Editing a nanobody against a Brevundimonas VapC toxin

The target is a VapC family toxin from a type II toxin-antitoxin system of Brevundimonas, and the binder is a 115-residue nanobody. Every structure and outcome here is a computational prediction, and none comes from an assay.

Target sequence: MRYLLDTNVAIWLIAKPERLSGLTLERLGDTSNDLVVSAVSVVEVAIKRSLGKLDINERFIEELQAQDCRFLSVNVRHAWQVSSLPWIHRDPFDRLIVAQAQIEGATLVTSDRTLIDYDVQVLLV

Starting design: QVQLVESGGALVQPGGSLRLSCAASGFTVDLFAMRWYRQAPGKEREWVAGMESFDDSTSYEDSVKGRFTISRDDARNTVYLQMNSLKPEDTAVYYCNVFVRKLYWGQGTQVTVSS

Backbone model:
Amino acid sequence: MRYLLDTNVAIWLIAKPERLSGLTLERLGDTSNDLVVSAVSVVEVAIKRSLGKLDINERFIEELQAQDCRFLSVNVRHAWQVSSLPWIHRDPFDRLIVAQAQIEGATLVTSDRTLIDYDVQVLLV
Amino acid sequence: QVQLVESGGALVQPGGSLRLSCAASGFTVDLFAMRWYRQAPGKEREWVAGMESFDDSTSYEDSVKGRFTISRDDARNTVYLQMNSLKPEDTAVYYCNVFVRKLYWGQGTQVTVSS
Repeated sequence: MRYLLDTNVAIWLIAKPERLSGLTLERLGDTSNDLVVSAVSVVEVAIKRSLGKLDINERFIEELQAQDCRFLSVNVRHAWQVSSLPWIHRDPFDRLIVAQAQIEGATLVTSDRTLIDYDVQVLLV
Repeated sequence: QVQLVESGGALVQPGGSLRLSCAASGFTVDLFAMRWYRQAPGKEREWVAGMESFDDSTSYEDSVKGRFTISRDDARNTVYLQMNSLKPEDTAVYYCNVFVRKLYWGQGTQVTVSS
């Protein structure tokens, strides 16, 4: 399985794993599965940190790498795919991550139930 | 490869203090969220305290707030749980825990609070 973690789930995995169920942690920890974090999530974290809205340091990237997460760049296909998304969710970060999950055939791992309405596989946490 | 070894459990009187240690190997304690859990006889294992890797923020289960303190020594690769004002209800096996690609638990250390 390829799991694309949304920004909050990525933060929980490294900082607050108790927010995730034991079953979810077993799935994400299974080495046969690919854990993927979007560069969009890194941008979101960087912006929120610079605005003082998120108290997280630059080791965020290092800690995800220590969990063997692979980073996914945003390409033109990902960016343009956003134009095809229905307006269910207004957050541009979430819309980009959904578009990437569609293009990459990844299961989106999220706590946001509204993302179920997109045409993407969702692991709700 | 990843190992957690708890120590410091003892028999103490009510109102006493105790410091538990969790010595880690196979990873560095400053890169991963470290947690303490406990399991009382006949009960499910419950979360007690946690420390975030980012800013060393700490959090506690309500019944231990103000009495227990989680801390970390990066040089010794060890996490501590300072337990003050101990009560008979704190009697349990205490475990430290980390997620590094999977959940790892130590073997536990017994804390008994009784007169």

Numbering runs sequentially along each chain, not by an antibody scheme. The starting design uses all three binding loops. In CDR1, Asp30 forms a salt bridge with target Arg59, while Leu31 and Phe32 lie along the target helix bearing Glu62, Glu63, Ala66 and Gln67. The binder's Ala33 and Arg35 face target residues Ala15 to Glu18. In CDR2, Phe54 settles among target Ile14, Ala15, Ile56 and Phe60. In CDR3, Phe99 and Leu103 cover target Leu25, and Arg101 pairs with target Asp68.

All edits are to the binder. Each variant is made from, and compared with, the best design so far, called the parent sequence.

1. The edit p.Asp55Asn changes a CDR2 aspartate that sits close to the target's own Asp55, negative charge beside negative charge. Binding-wise, the variant is predicted to be improved. The new asparagine rests against target Asp55 and hydrogen-bonds to both its side chain and backbone, and binder Leu31 gains contact with target Ala66. A neutral amide of similar size probably replaces repulsion with attraction. The edit is carried forward.

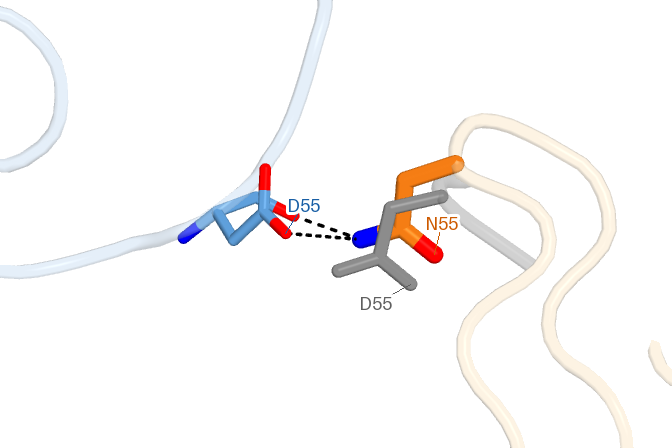
The p.Asp55Asn edit beside target Asp55, with the old side chain in gray, the new one in orange and the target in blue. The close-ups each come from a single predicted structure, whose polar contacts are dashed; the text counts only contacts that most of the models share.

2. This variant combines p.Glu52Asp and p.Phe54Ile in CDR2. Glu52 touches target Ala15 and forms a salt bridge with Lys16, while Phe54 contacts target Ile14, Ala15, Ile56, Arg59 and Glu63. The computed verdict is roughly neutral for binding. Asp52 loses the salt bridge, and Ile54 keeps the three hydrophobic partners and a backbone hydrogen bond to target Asn57. Those retained contacts may matter more than the lost ones. The parent sequence stays.

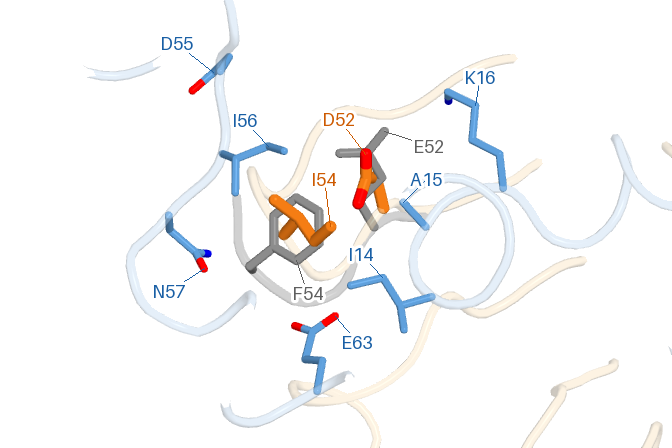
The p.Glu52Asp and p.Phe54Ile edits near target Ile14, Ala15, Lys16, Ile56 and Glu63.

3. Here p.Asn55Lys replaces the hydrogen-bond partner of target Asp55, and p.Arg101Tyr replaces the CDR3 arginine that lies against target Gln67 and pairs with Asp68. When both enter the parent sequence, predicted binding declines sharply. The complex cannot be modelled with confidence, so there are no new contacts to read. Losing the salt bridge is a plausible cause, but either edit could be responsible. Neither is kept.

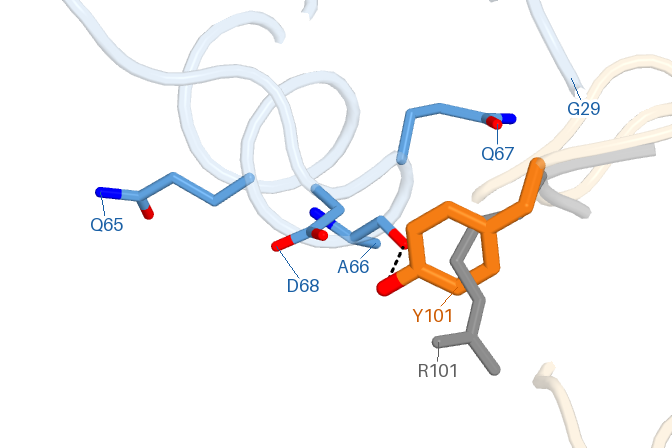
The p.Arg101Tyr edit near target Gly29, Gln67 and Asp68.

4. The edit p.Val29Ile alters a CDR1 residue with no lasting target contact, and p.Val100Arg alters a CDR3 residue that only grazes target Gln67. Binding-wise, the modelled variant is improved. Ile29 still makes no consistent contact and Arg100 still just brushes Gln67, while binder Arg72 comes near the like-charged target Arg59. These contacts do not explain the gain. Both edits join the parent sequence.

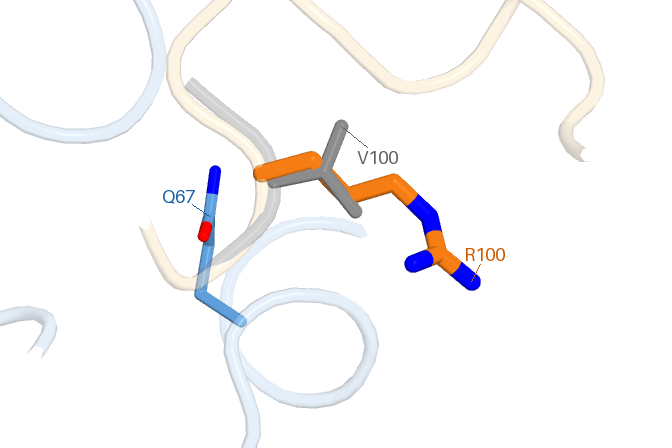
The p.Val100Arg edit beside target Gln67.

5. With p.Phe32Met, the variant changes the CDR1 ring that lies on target Ala66 and Gln67. The predicted verdict is destabilizing for binding. Methionine reaches Ala66 but not Gln67. It is still hydrophobic, but a flexible chain probably covers this helix surface less well than a broad, rigid ring. Phe32 stays.

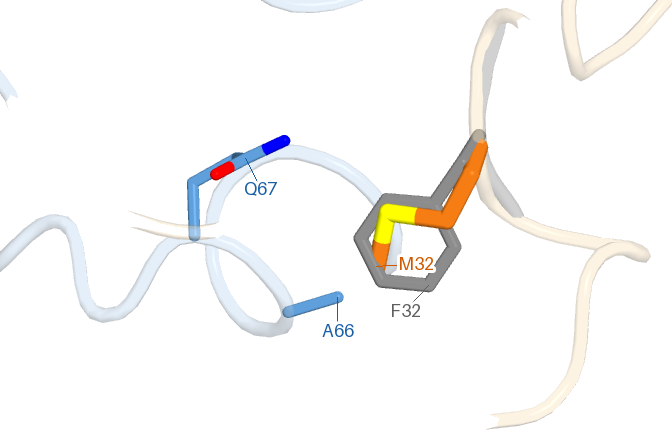
The p.Phe32Met edit beside target Ala66 and Gln67.

6. The edit p.Phe32Ser replaces the same ring over target Ala66 and Gln67. When it is introduced, computed binding declines steeply. Serine holds no stable contact with the target, and neighbouring binder Leu31 loses target Ala66 too. A small polar side chain appears to leave the patch uncovered. The edit is dropped.

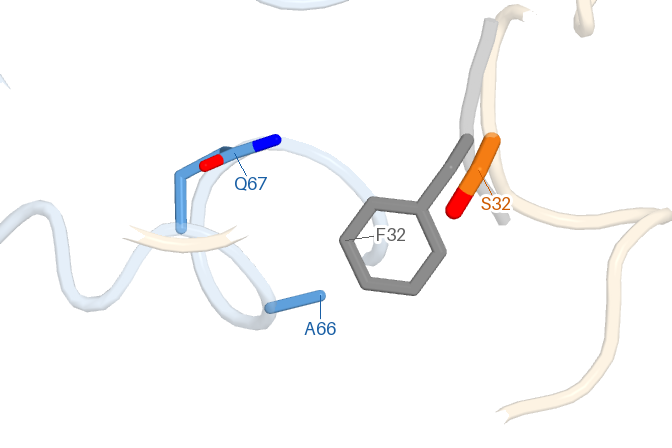
The p.Phe32Ser edit beside target Ala66 and Gln67.

7. The edit p.Phe32Arg puts a long, charged side chain in place of that ring on target Ala66 and Gln67. Binding-wise, the variant is predicted to be severely impaired. No reliable binding arrangement emerges. Together, the substitutions suggest that position 32 needs nonpolar surface as well as size. The parent sequence is unchanged.

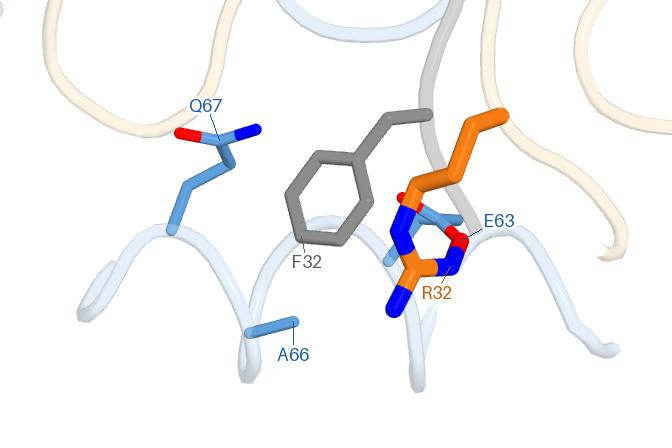
The p.Phe32Arg edit near target Glu63, Ala66 and Gln67.

8. In CDR3, p.Phe99Leu changes a residue that contacts target Leu13, Pro17, Leu25, Gly29 and Gln67. The computed verdict is stabilizing for binding. Leucine keeps the first three partners and a backbone hydrogen bond to Gln67. Binder Arg101 now lies against target Gly29 and hydrogen-bonds to the backbones of target Asp30 and Asn33, although it and binder Phe32 stop packing against Gln67. The smaller side chain may let the loop settle while still filling the hydrophobic patch. The edit is adopted.

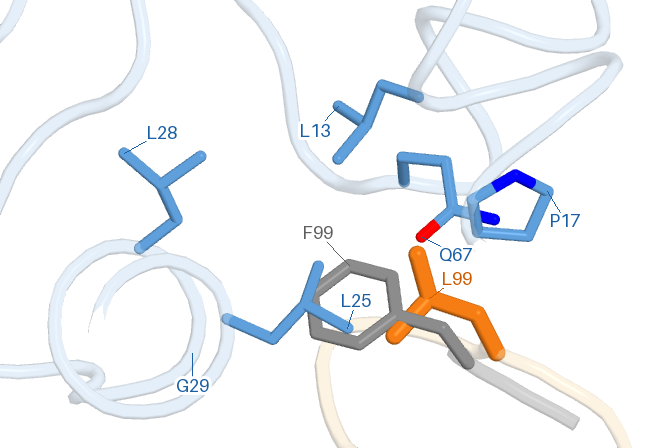
The p.Phe99Leu edit among target Leu13, Pro17, Leu25, Gly29 and Gln67.

9. This variant pairs p.Glu52Thr with p.Ser57Ala in CDR2. Glu52 touches target Ala15 and pairs with Lys16, whereas Ser57 has no regular partner on the target. When the two are introduced, predicted binding improves. Thr52 keeps Ala15 without the salt bridge, Ala57 stays out of contact, and binder Phe54 gains a backbone hydrogen bond to target Glu63. The credit cannot be divided, but as in variant 2, the Lys16 salt bridge seems dispensable. Both edits are carried forward.

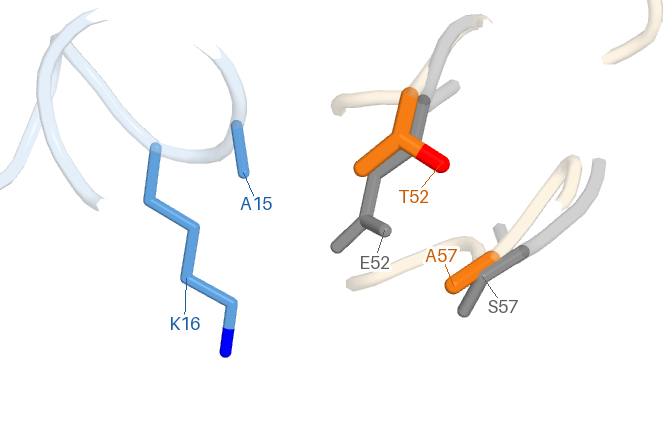
The p.Glu52Thr and p.Ser57Ala edits, with target Ala15 and Lys16.

10. The edit p.Leu103Ser changes a CDR3 residue resting on target Leu25. Binding-wise, the modelled variant is essentially unchanged. Serine gives up that contact, which suggests it contributes little, perhaps because binder Leu99 also covers target Leu25. The parent sequence keeps Leu103.

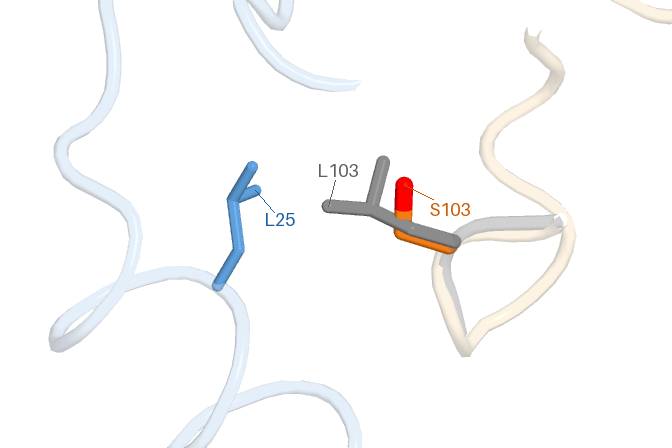
The p.Leu103Ser edit beside target Leu25.

11. The edits p.Leu99Phe and p.Arg100Tyr fall side by side in CDR3. Leu99 contacts target Leu13, Pro17, Leu25 and Gln67, and Arg100 lightly touches Gln67. The predicted verdict is strongly destabilizing for binding. Phe99 keeps the same partners and Tyr100 skims target Ala66 and Gln67. However, binder Arg101 loses target Leu28 and Gly29, and binder Leu31 loses target Ala66. As in variant 8, a ring at 99 may crowd Arg101, though the tyrosine's share is unknown. Neither edit is kept.

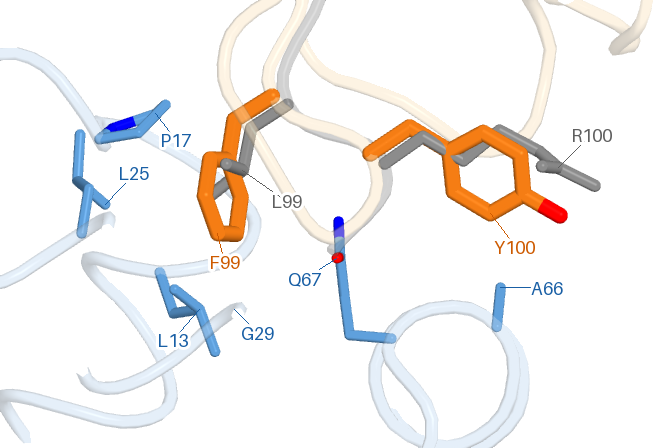
The p.Leu99Phe and p.Arg100Tyr edits near target Leu13, Pro17, Leu25, Gly29, Ala66 and Gln67.

12. Here p.Ala33Ser and p.Arg35Tyr change CDR1 residues that rest on target Ala15 and Pro17, respectively. When they enter the parent sequence, computed binding declines greatly. Ser33 trades its contact for a hydrogen bond to the backbone of target Ile14. Tyr35 keeps Pro17 and bonds to the backbone of target Ala15, while binder framework residue Trp47 loses target Glu18. The added bonds may not repay the lost packing and the loss of positive charge near Glu18. Both edits are discarded.

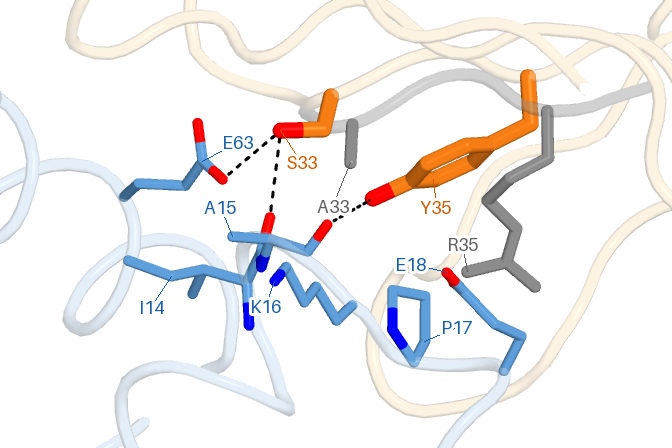
The p.Ala33Ser and p.Arg35Tyr edits near target Ile14, Ala15, Pro17 and Glu18.

13. This variant carries p.Ala33Met and p.Arg101Asn. Ala33 sits against target Ala15. Arg101 pairs with target Asp68, lies on Gly29 and Leu35, and hydrogen-bonds to the backbones of target Leu28, Asp30 and Asn33. Binding-wise, the variant is predicted to be heavily impaired. Its placement on the target is uncertain. Methionine may be too bulky, or asparagine too short and uncharged to replace arginine, or both. The parent sequence stands.

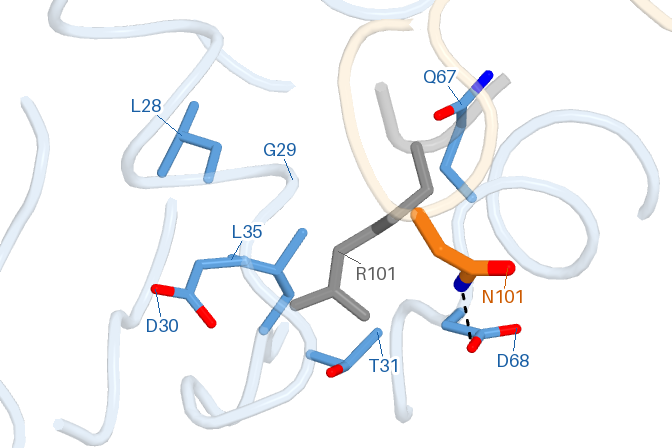
The p.Arg101Asn edit near target Leu28, Gly29, Asp30, Leu35 and Asp68.

14. The edit p.Arg35Lys keeps the charge of a CDR1 residue that leans on target Pro17. The computed verdict is destabilizing for binding. Lysine retains Pro17 and shows a salt bridge to target Glu18 and a hydrogen bond to the backbone of Ala15. The contacts do not account for the decline, but charge alone seems insufficient here. Arg35 stays.

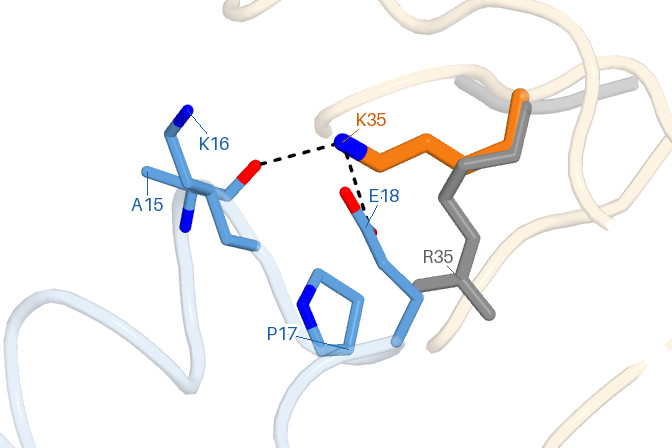
The p.Arg35Lys edit near target Ala15, Pro17 and Glu18.

15. With p.Asp56Gly, the variant changes a CDR2 residue that has no persistent contact with the target. When it is introduced, predicted binding improves. Glycine makes no such contact either, so any explanation is indirect. It may ease a turn in the loop, or help by removing negative charge. The edit joins the parent sequence.

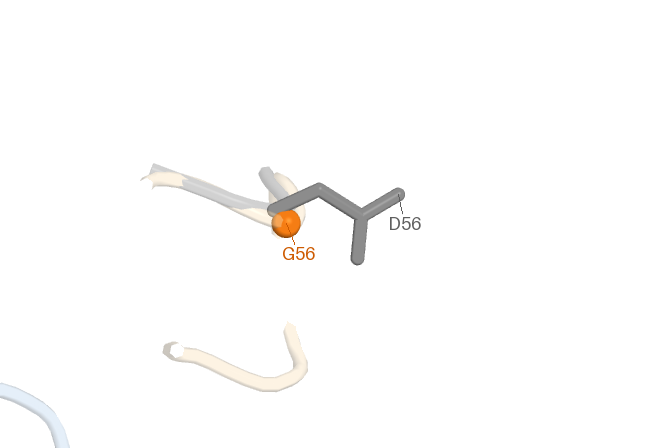
The p.Asp56Gly edit, with no target residue close enough to be drawn.

16. The edit p.Ser53Lys replaces a small CDR2 residue that hydrogen-bonds to target Glu63. Binding-wise, the modelled variant is markedly impaired. Lysine lies against Glu63 without that bond and brings its positive charge close to target Arg59. Repulsion and the lost bond probably both count against it. The edit is dropped.

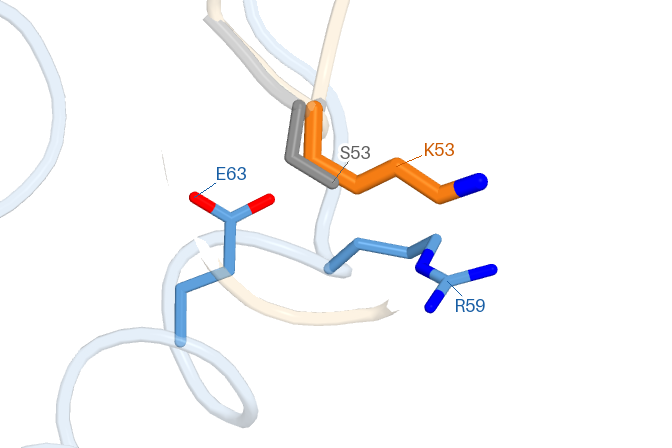
The p.Ser53Lys edit near target Arg59 and Glu63.

17. This variant combines p.Ser53Met with p.Leu99Val. Ser53 bonds to target Glu63, and Leu99 covers target Leu13, Pro17 and Leu25. The predicted verdict is destabilizing for binding. Met53 only grazes target Arg59 and Glu63, Val99 no longer reaches target Leu13, and binder Leu103 loses target Leu25. Gains elsewhere, including binder Phe54 against target Phe60, apparently do not compensate. Either edit could carry the cost, and neither is kept.

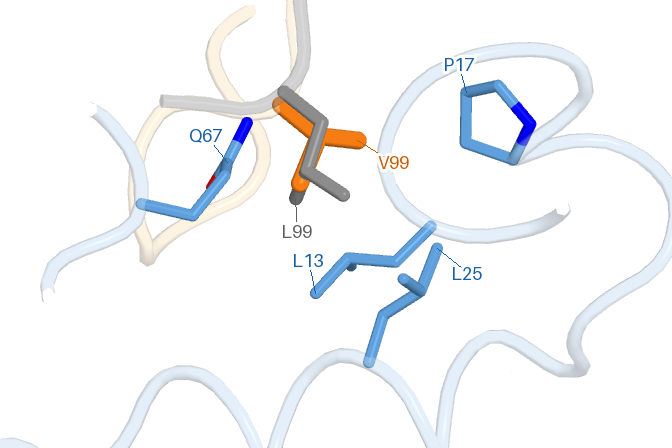
The p.Leu99Val edit near target Leu13, Pro17, Leu25 and Gln67.

The best design overall is variant 15, which carries p.Val29Ile, p.Glu52Thr, p.Asp55Asn, p.Asp56Gly, p.Ser57Ala, p.Phe99Leu and p.Val100Arg. It is predicted to bind far better than the starting design, and its interface is modelled with confidence.

Final design: QVQLVESGGALVQPGGSLRLSCAASGFTIDLFAMRWYRQAPGKEREWVAGMTSFNGATSYEDSVKGRFTISRDDARNTVYLQMNSLKPEDTAVYYCNVLRRKLYWGQGTQVTVSS

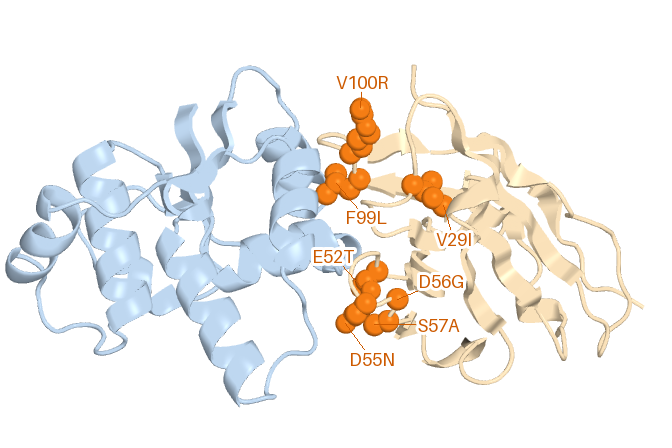
The whole final complex, with the target in pale blue, the binder in pale orange and the side chains that differ from the start as orange spheres.

The predictions favor a binder with well-fitted hydrophobic side chains at three places: phenylalanine at 32 over target Ala66, leucine at 99 on target Leu13, Pro17 and Leu25, and a nonpolar residue at 54 against target Ile14, Ala15 and Ile56. Among polar residues, they favor asparagine at 55 beside target Asp55, serine at 53 bonding to target Glu63, and arginine at 35 by target Pro17 and Glu18. They also support keeping Arg101, which ties target Asp68 to nearby backbone, and the small Ala33, although neither is edited alone. Binder Asp30 and Leu31 hold target Arg59 and its helix in the final model but are untested.

Contacts from position 52 to target Lys16 and from 103 to target Leu25 appear optional, while glycine is favored at 56 despite lying off the interface. The predictions argue against an acid at 55, lysine at 35 or 53, a small or charged residue at 32, and a ring in place of Leu99.